Student: The target is a farnesoic acid O-methyl transferase domain-containing protein from Patella caerulea, possibly just one domain.

Target sequence: MVSMYNSWITFTVCCMVLTKCEIIYLGASSPYMEFRNIEQQESKLVWIKGCKDGVVGLFESVNISSLVFELVIGGWGNTITAIRIHSPINSQVYARDKMLMLIPNEYTPFWIKWTRTTVYIRPGTIDNNGPVIQWTRNDTISIRYMAFRTGTQCPLKYALDLSCSRVDVTRHA

Starting nanobody, numbered sequentially: QVQLQESGGGLVQAGGSLRLSCAASGSATNIGMLTWYRQAPGKQREWVATMYRGGPTYYASSVEGRFTLSRDNAKNTVYLQMNSLKPEDTAVYYCNLARGMRFYWGQGTQVTVSS

The predicted pose of the binder on its target:
């Protein structure tokens, strides 16, 4: 049965790579959805394709009211990327970059990194480096979920699976 | 399916200049996000500069003010102009293209700055 285990392991790795490549498609005006558990992570590479308003939320639970960071990538007509805390009462604090934006008609990569107090957004380079915008809260939080929404005008695609980025289709050619 | 070729490396004295090129070829290539990295012997790869198509350029603090990215869209080429070179700039320089949820690498070009 050792050869069966070896074959099964090989097949399992191949199948896992194929099943890990997931693209989330959201129509315009989509509310927060597609919650992903990120408790065991401290950063994530996110590829975003769309014309503007790639909105990523970091949450303490799957309850929408538990939103602790709202990341507006390519907001304001794809001219500003911002970190905000959205409150119905008015307690929004921004960090922003007027240059970090979506590339038209392309999946644009972004690194999102977080701690118990701080979120970071930076260009999606392969080594999670480069310039960053960041914002630090004055309390501690427990980020457990990432979810996605869109603005009113543009549908978006989000890709979260690092295996899509690393197991390039050059194997398929 | 996309191929990158760096060129323009060489030996130069401190204070000198070089211009590196990263040319993209293959299927319909749209240079979306292109990054220069460098790696000196025995050191980890270091980010140098990033250019978004039609948009911003970003530089590592160690090269800001001395290095400048530019592009020629007709040739699908990004240039790294390196001025005021220092011995610590000695490295193999690699370009990296992010496109279609993939990263593509060039083979690298050697830059050697003598004191």
């Amino acid at each position: 049965m050792v050869s069966m285990y070896n074959s099964w392991i090989t097949f399992t790795v191949c199948c896992m790579v194929l099943t890990k490549c997931e693209i989330i498609y959201l129509g315009a005006s989509s509310p927060y959805m597609e919650f992903r558990n990120i408790e065991q992570q401290e950063s994530k590479l996110v590829w975003i394709k769309g014309c503007k308003d790639g909105v990523v939320g970091l949450f303490e639970s799957v309850n929408i009211s538990s939103l602790v960071f709202e990341l507006v990538i390519g907001g304001w007509g794809n001219t500003i990327t911002a970190i905000r805390i959205h409150s119905p009462i008015n307690s929004q604090v921004y960090a922003r970059d007027k240059m970090l934006m979506l590339i038209p008609n392309e999946y644009t990569p972004f690194w999102i990194k977080w701690t118990r107090t701080t979120v970071y957004i930076r260009p999606g380079t392969i080594d999670n480096n480069g310039p960053v915008i960041q914002w630090t809260r004055n309390d501690t939080i427990s980020i457990r979920y990432m979810a996605f929404r869109t603005g009113t005008q543009c549908p978006l695609k989000y890709a979260l699976d690092l295996s899509c980025s690393r197991v390039d289709v050059t194997r398929h050619a | 399916q996309v191929q990158l070729q760096e060129s323009g490396g060489g030996l130069v004295q401190a204070g000198g200049s070089l211009r590196l090129s990263c040319a993209a070829s293959g299927s319909a290539t749209n240079i979306g996000m292109l990054t220069w990295y460098r790696q000196a012997p025995g050191k980890q790869r270091e980010w140098v500069a990033t250019m978004y198509r039609g948009g911003p350029t970003y530089y590592a603090s160690s090269v800001e003010g001395r290095f400048t990215l530019s592009r020629d869209n007709a040739k699908n080429t990004v240039y790294l102009q390196m001025n005021s070179l220092k011995p610590e700039d000695t490295a193999v320089y690699y370009c990296n293209l992010a496109r279609g949820m993939r990263f593509y690498w060039g083979q690298g070009t050697q830059v050697t700055v003598s004191s």

Tutor: The structures are computed, so every effect on binding is a prediction, not a measurement.

Student: What does P56E do?

Tutor: It makes a far poorer predicted binder. In CDR2, Pro56 rests against target Met99 and Met101. Glutamate trades that for a salt bridge to target Lys98, and the binder shifts. Apparently the charge pair cannot replace the nonpolar fit.

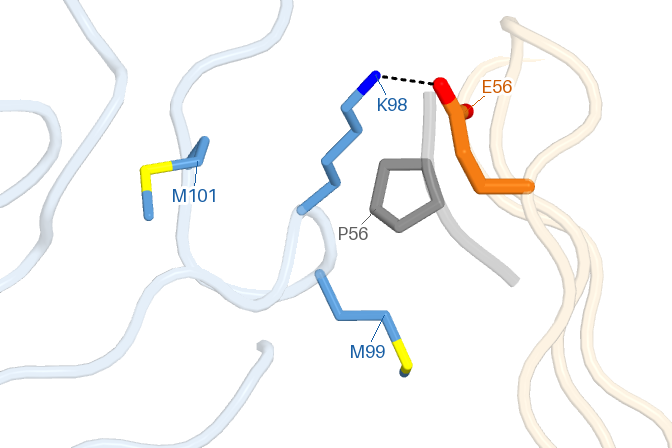
P56E near target Lys98, Met99 and Met101, with the old side chain gray, the new orange and target residues blue. Throughout, dashed lines are the polar contacts of just the one model drawn; the text follows the consensus of the predictions, so the two can differ.

Student: What about P56A with G100K?

Tutor: The pair is expected to reduce affinity. Alanine keeps target Met99 but loses Met101, while lysine in CDR3 finds no steady partner. Lost packing may be responsible, though neither mutation is isolated.

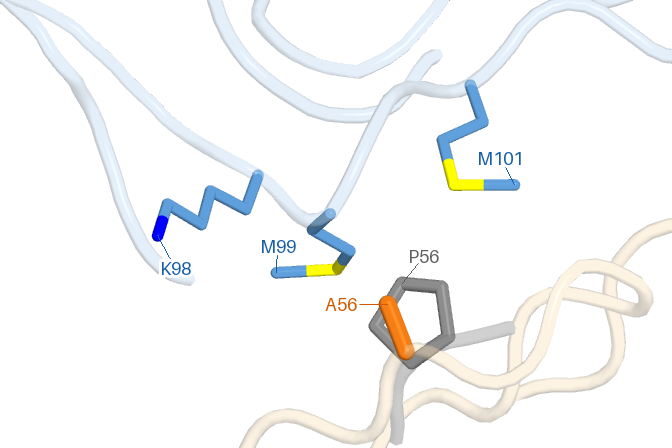
P56A near target Lys98, Met99 and Met101.

Student: And Y58D?

Tutor: Predicted affinity drops sharply, and no reliable binding arrangement emerges. Binder Tyr58 lies against target Met99 and Pro131 and hydrogen-bonds to the backbone of Met99 and Leu100. A short, charged aspartate probably suits that greasy surface badly.

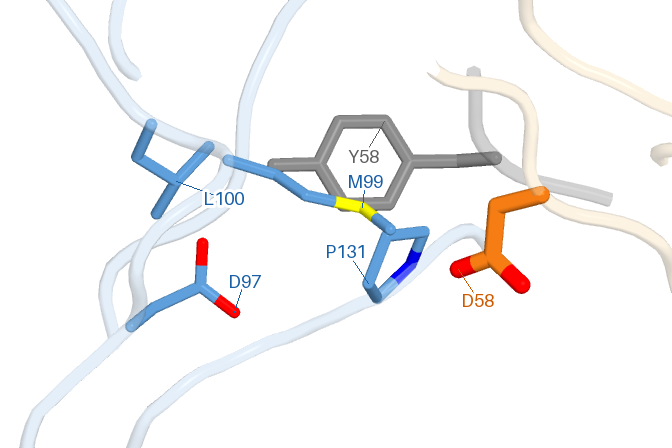
Y58D near target Asp97, Met99, Leu100 and Pro131.

Student: How does R53H with A98I fare?

Tutor: Predicted binding is about unchanged, so the baseline stays. Histidine keeps arginine's contact with target Ile103 but loses its hydrogen bond to the Pro104 backbone. In CDR3, isoleucine keeps target Trp47 but loses Pro109. The binder moves, and new contacts with target Thr170 may compensate.

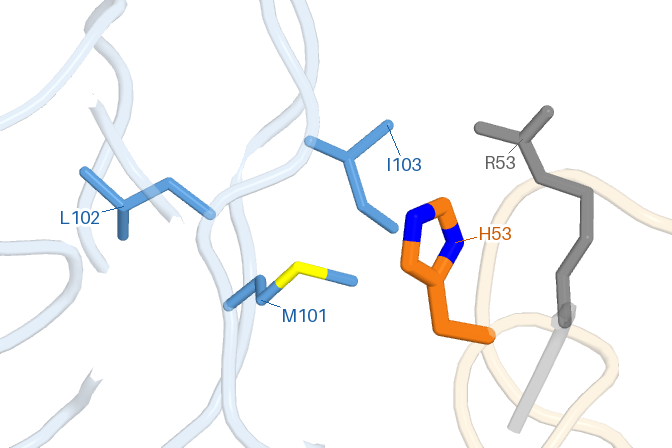
R53H near target Met101, Leu102 and Ile103, with the old binder overlaid on the new pose.

Student: What happens with Y52R and R99K?

Tutor: This is a better predicted binder and becomes the baseline. Tyr52 touched target Ile103 and Pro123. With the binder repositioned, arginine keeps Ile103, lies along Lys98 and Met99, and hydrogen-bonds to the backbone of Lys98 and Met101. Binder Lys99 forms a salt bridge with target Glu106, which Arg99 only grazed. Either mutation could contribute.

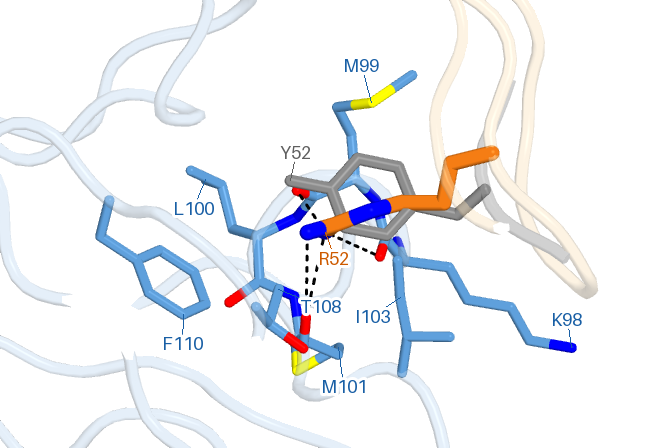
Y52R near target Lys98, Met99, Met101 and Ile103.

Student: What comes of P56Y with F103N?

Tutor: Together they are expected to reduce affinity. Tyrosine gives up proline's packing against target Lys98 and Met99. In CDR3, Phe103 covered target Leu45, Trp47 and Gly124 through Ile126, whereas asparagine holds only Thr125, with a hydrogen bond. The binder shifts, and its Arg45 loses a salt bridge to target Asp127.

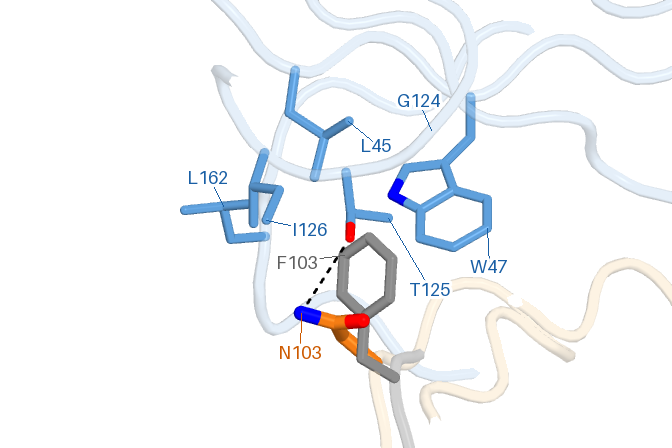
F103N near target Leu45, Trp47, Thr125 and Ile126.

Student: And P56N with F103H?

Tutor: The result is a much poorer predicted binder, with no dependable placement on the target. Both mutations put polar groups where nonpolar rings met the target, but their effects cannot be separated.

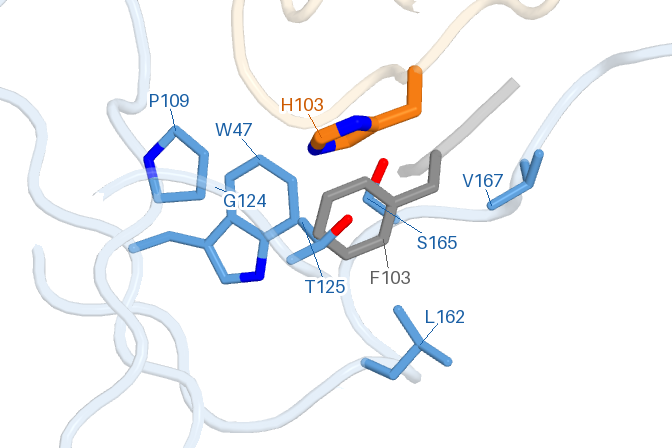
F103H near target Trp47, Gly124 and Thr125.

Student: What does R52G with R102F do?

Tutor: Expected affinity falls steeply, and the complex becomes uncertain. Glycine cannot supply Arg52's hydrogen bonds to the target backbone, a plausible cause. However, binder Arg102, which touched target Ser165, changes too.

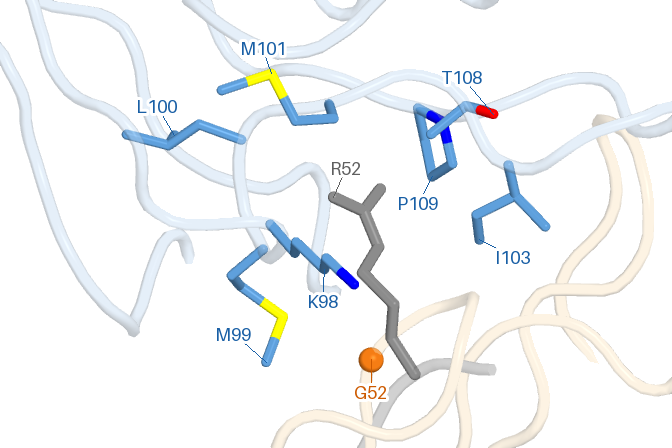
R52G near target Lys98, Met99, Met101 and Ile103, with the variant overlaid on the earlier pose.

Student: How about R53L with G54W?

Tutor: That gives a poorer predicted binder. Arg53 had a salt bridge to target Glu106 and a hydrogen bond to the Pro104 backbone. Neither new side chain makes steady contact, so CDR2 seems to gain bulk with no return.

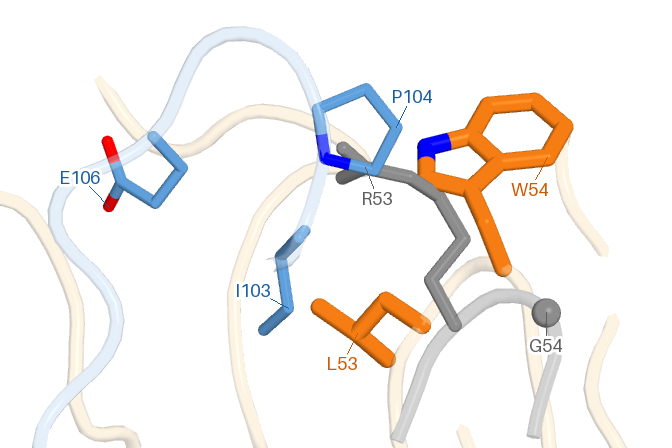
R53L and G54W near target Ile103, Pro104 and Glu106.

Student: What about A98N?

Tutor: It is expected to reduce affinity greatly, leaving no trustworthy pose. Binder Ala98 sits against target Trp47. Since isoleucine was tolerated in an earlier pair, polarity seems a likelier problem than size.

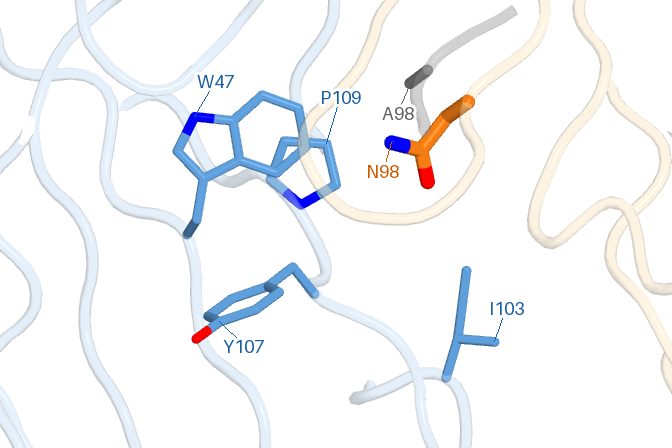
A98N near target Trp47, Ile103, Tyr107 and Pro109.

Student: And R52L?

Tutor: Predicted binding weakens. Leucine touches only target Leu100, arginine's backbone hydrogen bonds disappear, and the binder shifts. This single mutation suggests that position 52 needs reach and hydrogen-bond donors as well as packing.

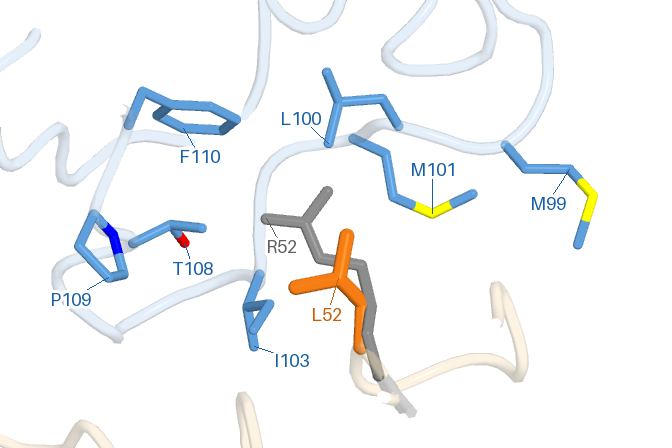
R52L near target Met99, Leu100, Met101 and Ile103.

Student: What does F103M do?

Tutor: Methionine makes a poorer predicted binder. It leaves phenylalanine's patch around target Leu45, Trp47 and Thr125 for Val167, and binder Tyr37 and Arg45 lose contact with target Asp127. Being hydrophobic is apparently not enough here.

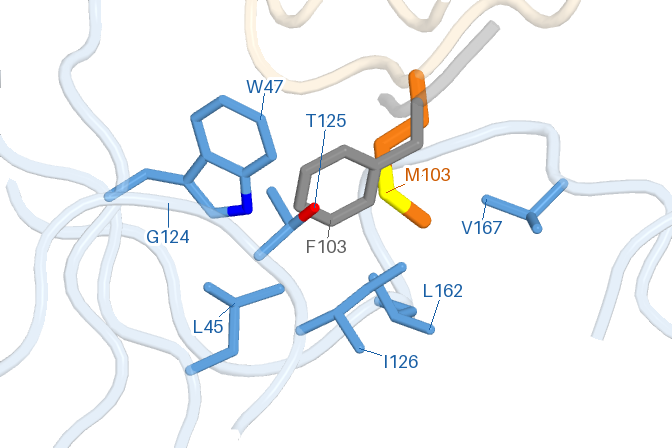
F103M near target Leu45, Trp47, Thr125 and Val167.

Student: How does R53G fare?

Tutor: It is expected to enhance affinity and joins the baseline. Glycine loses the bonds to target Pro104 and Glu106 and only brushes Ile103, while binder Met33 gains target Gly124 and Thr125. The contacts don't fully explain the gain, though a more flexible CDR2 might settle better.

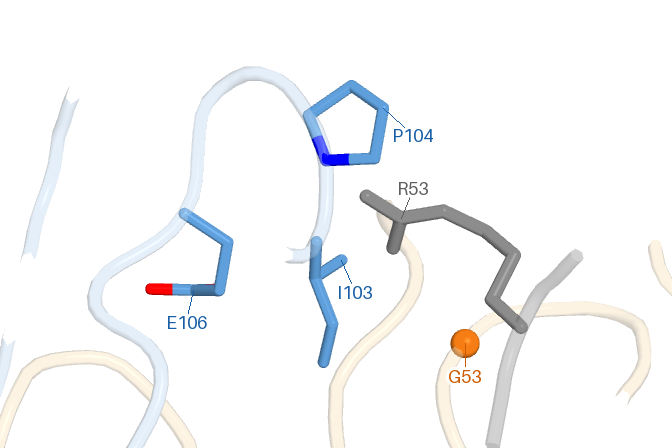
R53G near target Ile103, Pro104 and Glu106.

Student: What about I31F with A98P?

Tutor: This step gives a far poorer predicted binder. In CDR1, Ile31 grazed target Ile103 and Glu106, and phenylalanine finds no lasting contact. Proline keeps target Trp47 and adds Pro109, but binder Met33 loses target Gly124 and Thr125. Proline may strain CDR3, though either mutation could be responsible.

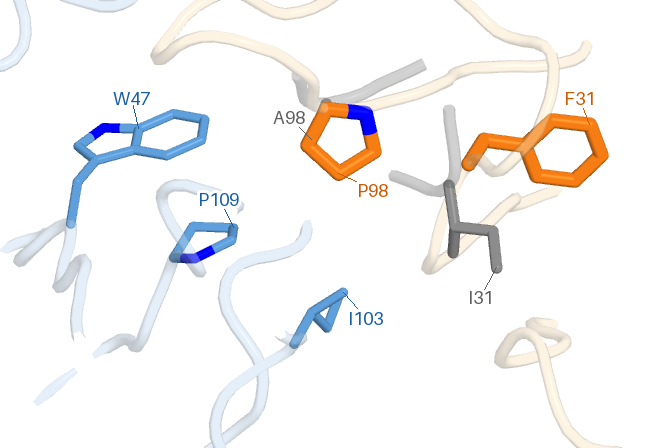
A98P and I31F near target Trp47, Ile103 and Pro109.

Student: And Y58F with F103S?

Tutor: The pair is expected to enhance affinity and becomes the baseline. Phe58 keeps target Met99, trading Gly130 and Pro131 for Lys98. Ser103 gives up the ring's broad contact around target Leu45 and Trp47 and hydrogen-bonds to Thr125. The binder resettles, bringing its Met33 against target Ile103 and Pro123. Asparagine also bonded to Thr125 in a pair that fared worse, so that bond alone cannot take the credit.

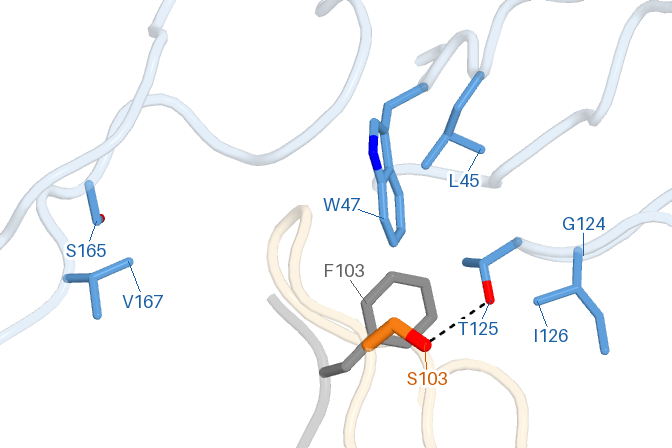
F103S near target Leu45, Trp47, Thr125 and Ile126.

Student: What happens with A28V and K99R?

Tutor: Predicted affinity is essentially unchanged, and the baseline stands. Binder position 28 makes no steady contact either way, and by now both lysine and arginine at 99 merely skim target Trp47 and Glu106.

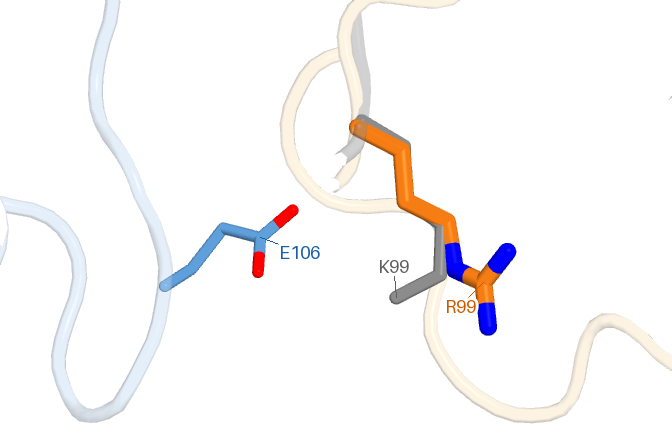
K99R near target Glu106.

Student: Which design is best overall?

Tutor: The one carrying Y52R, R53G, Y58F, R99K and F103S. It is a far better predicted binder than the start, with a confidently modeled interface.

Its sequence: QVQLQESGGGLVQAGGSLRLSCAASGSATNIGMLTWYRQAPGKQREWVATMRGGGPTFYASSVEGRFTLSRDNAKNTVYLQMNSLKPEDTAVYYCNLAKGMRSYWGQGTQVTVSS

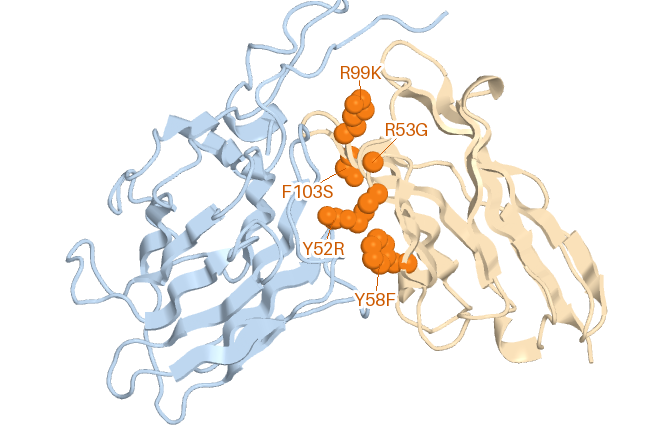
The final complex, with the target pale blue, the binder pale orange and side chains changed from the start as orange spheres.

Student: What does this target want from a binder?

Tutor: The predictions favor nonpolar packing anchored by hydrogen bonds to the target backbone. Binder Arg52 supplies those bonds along the target's Lys98 to Met101 loop, with an aromatic ring at 58 against target Met99, glycine at 53 and proline retained at 56. Binder Ala98 and Met101 meet target Trp47, Met33 covers target Pro109 and Pro123, and framework Tyr37 and Trp47 contact the target's Ile126 to Pro131 stretch. At binder position 103, serine works when paired with Phe58, while methionine is disfavored.

The predictions argue against acidic side chains at binder positions 56 and 58, asparagine at 98, replacing Arg52, and probably bulk at 53 and 54. A salt bridge alone is no assurance of tighter predicted binding.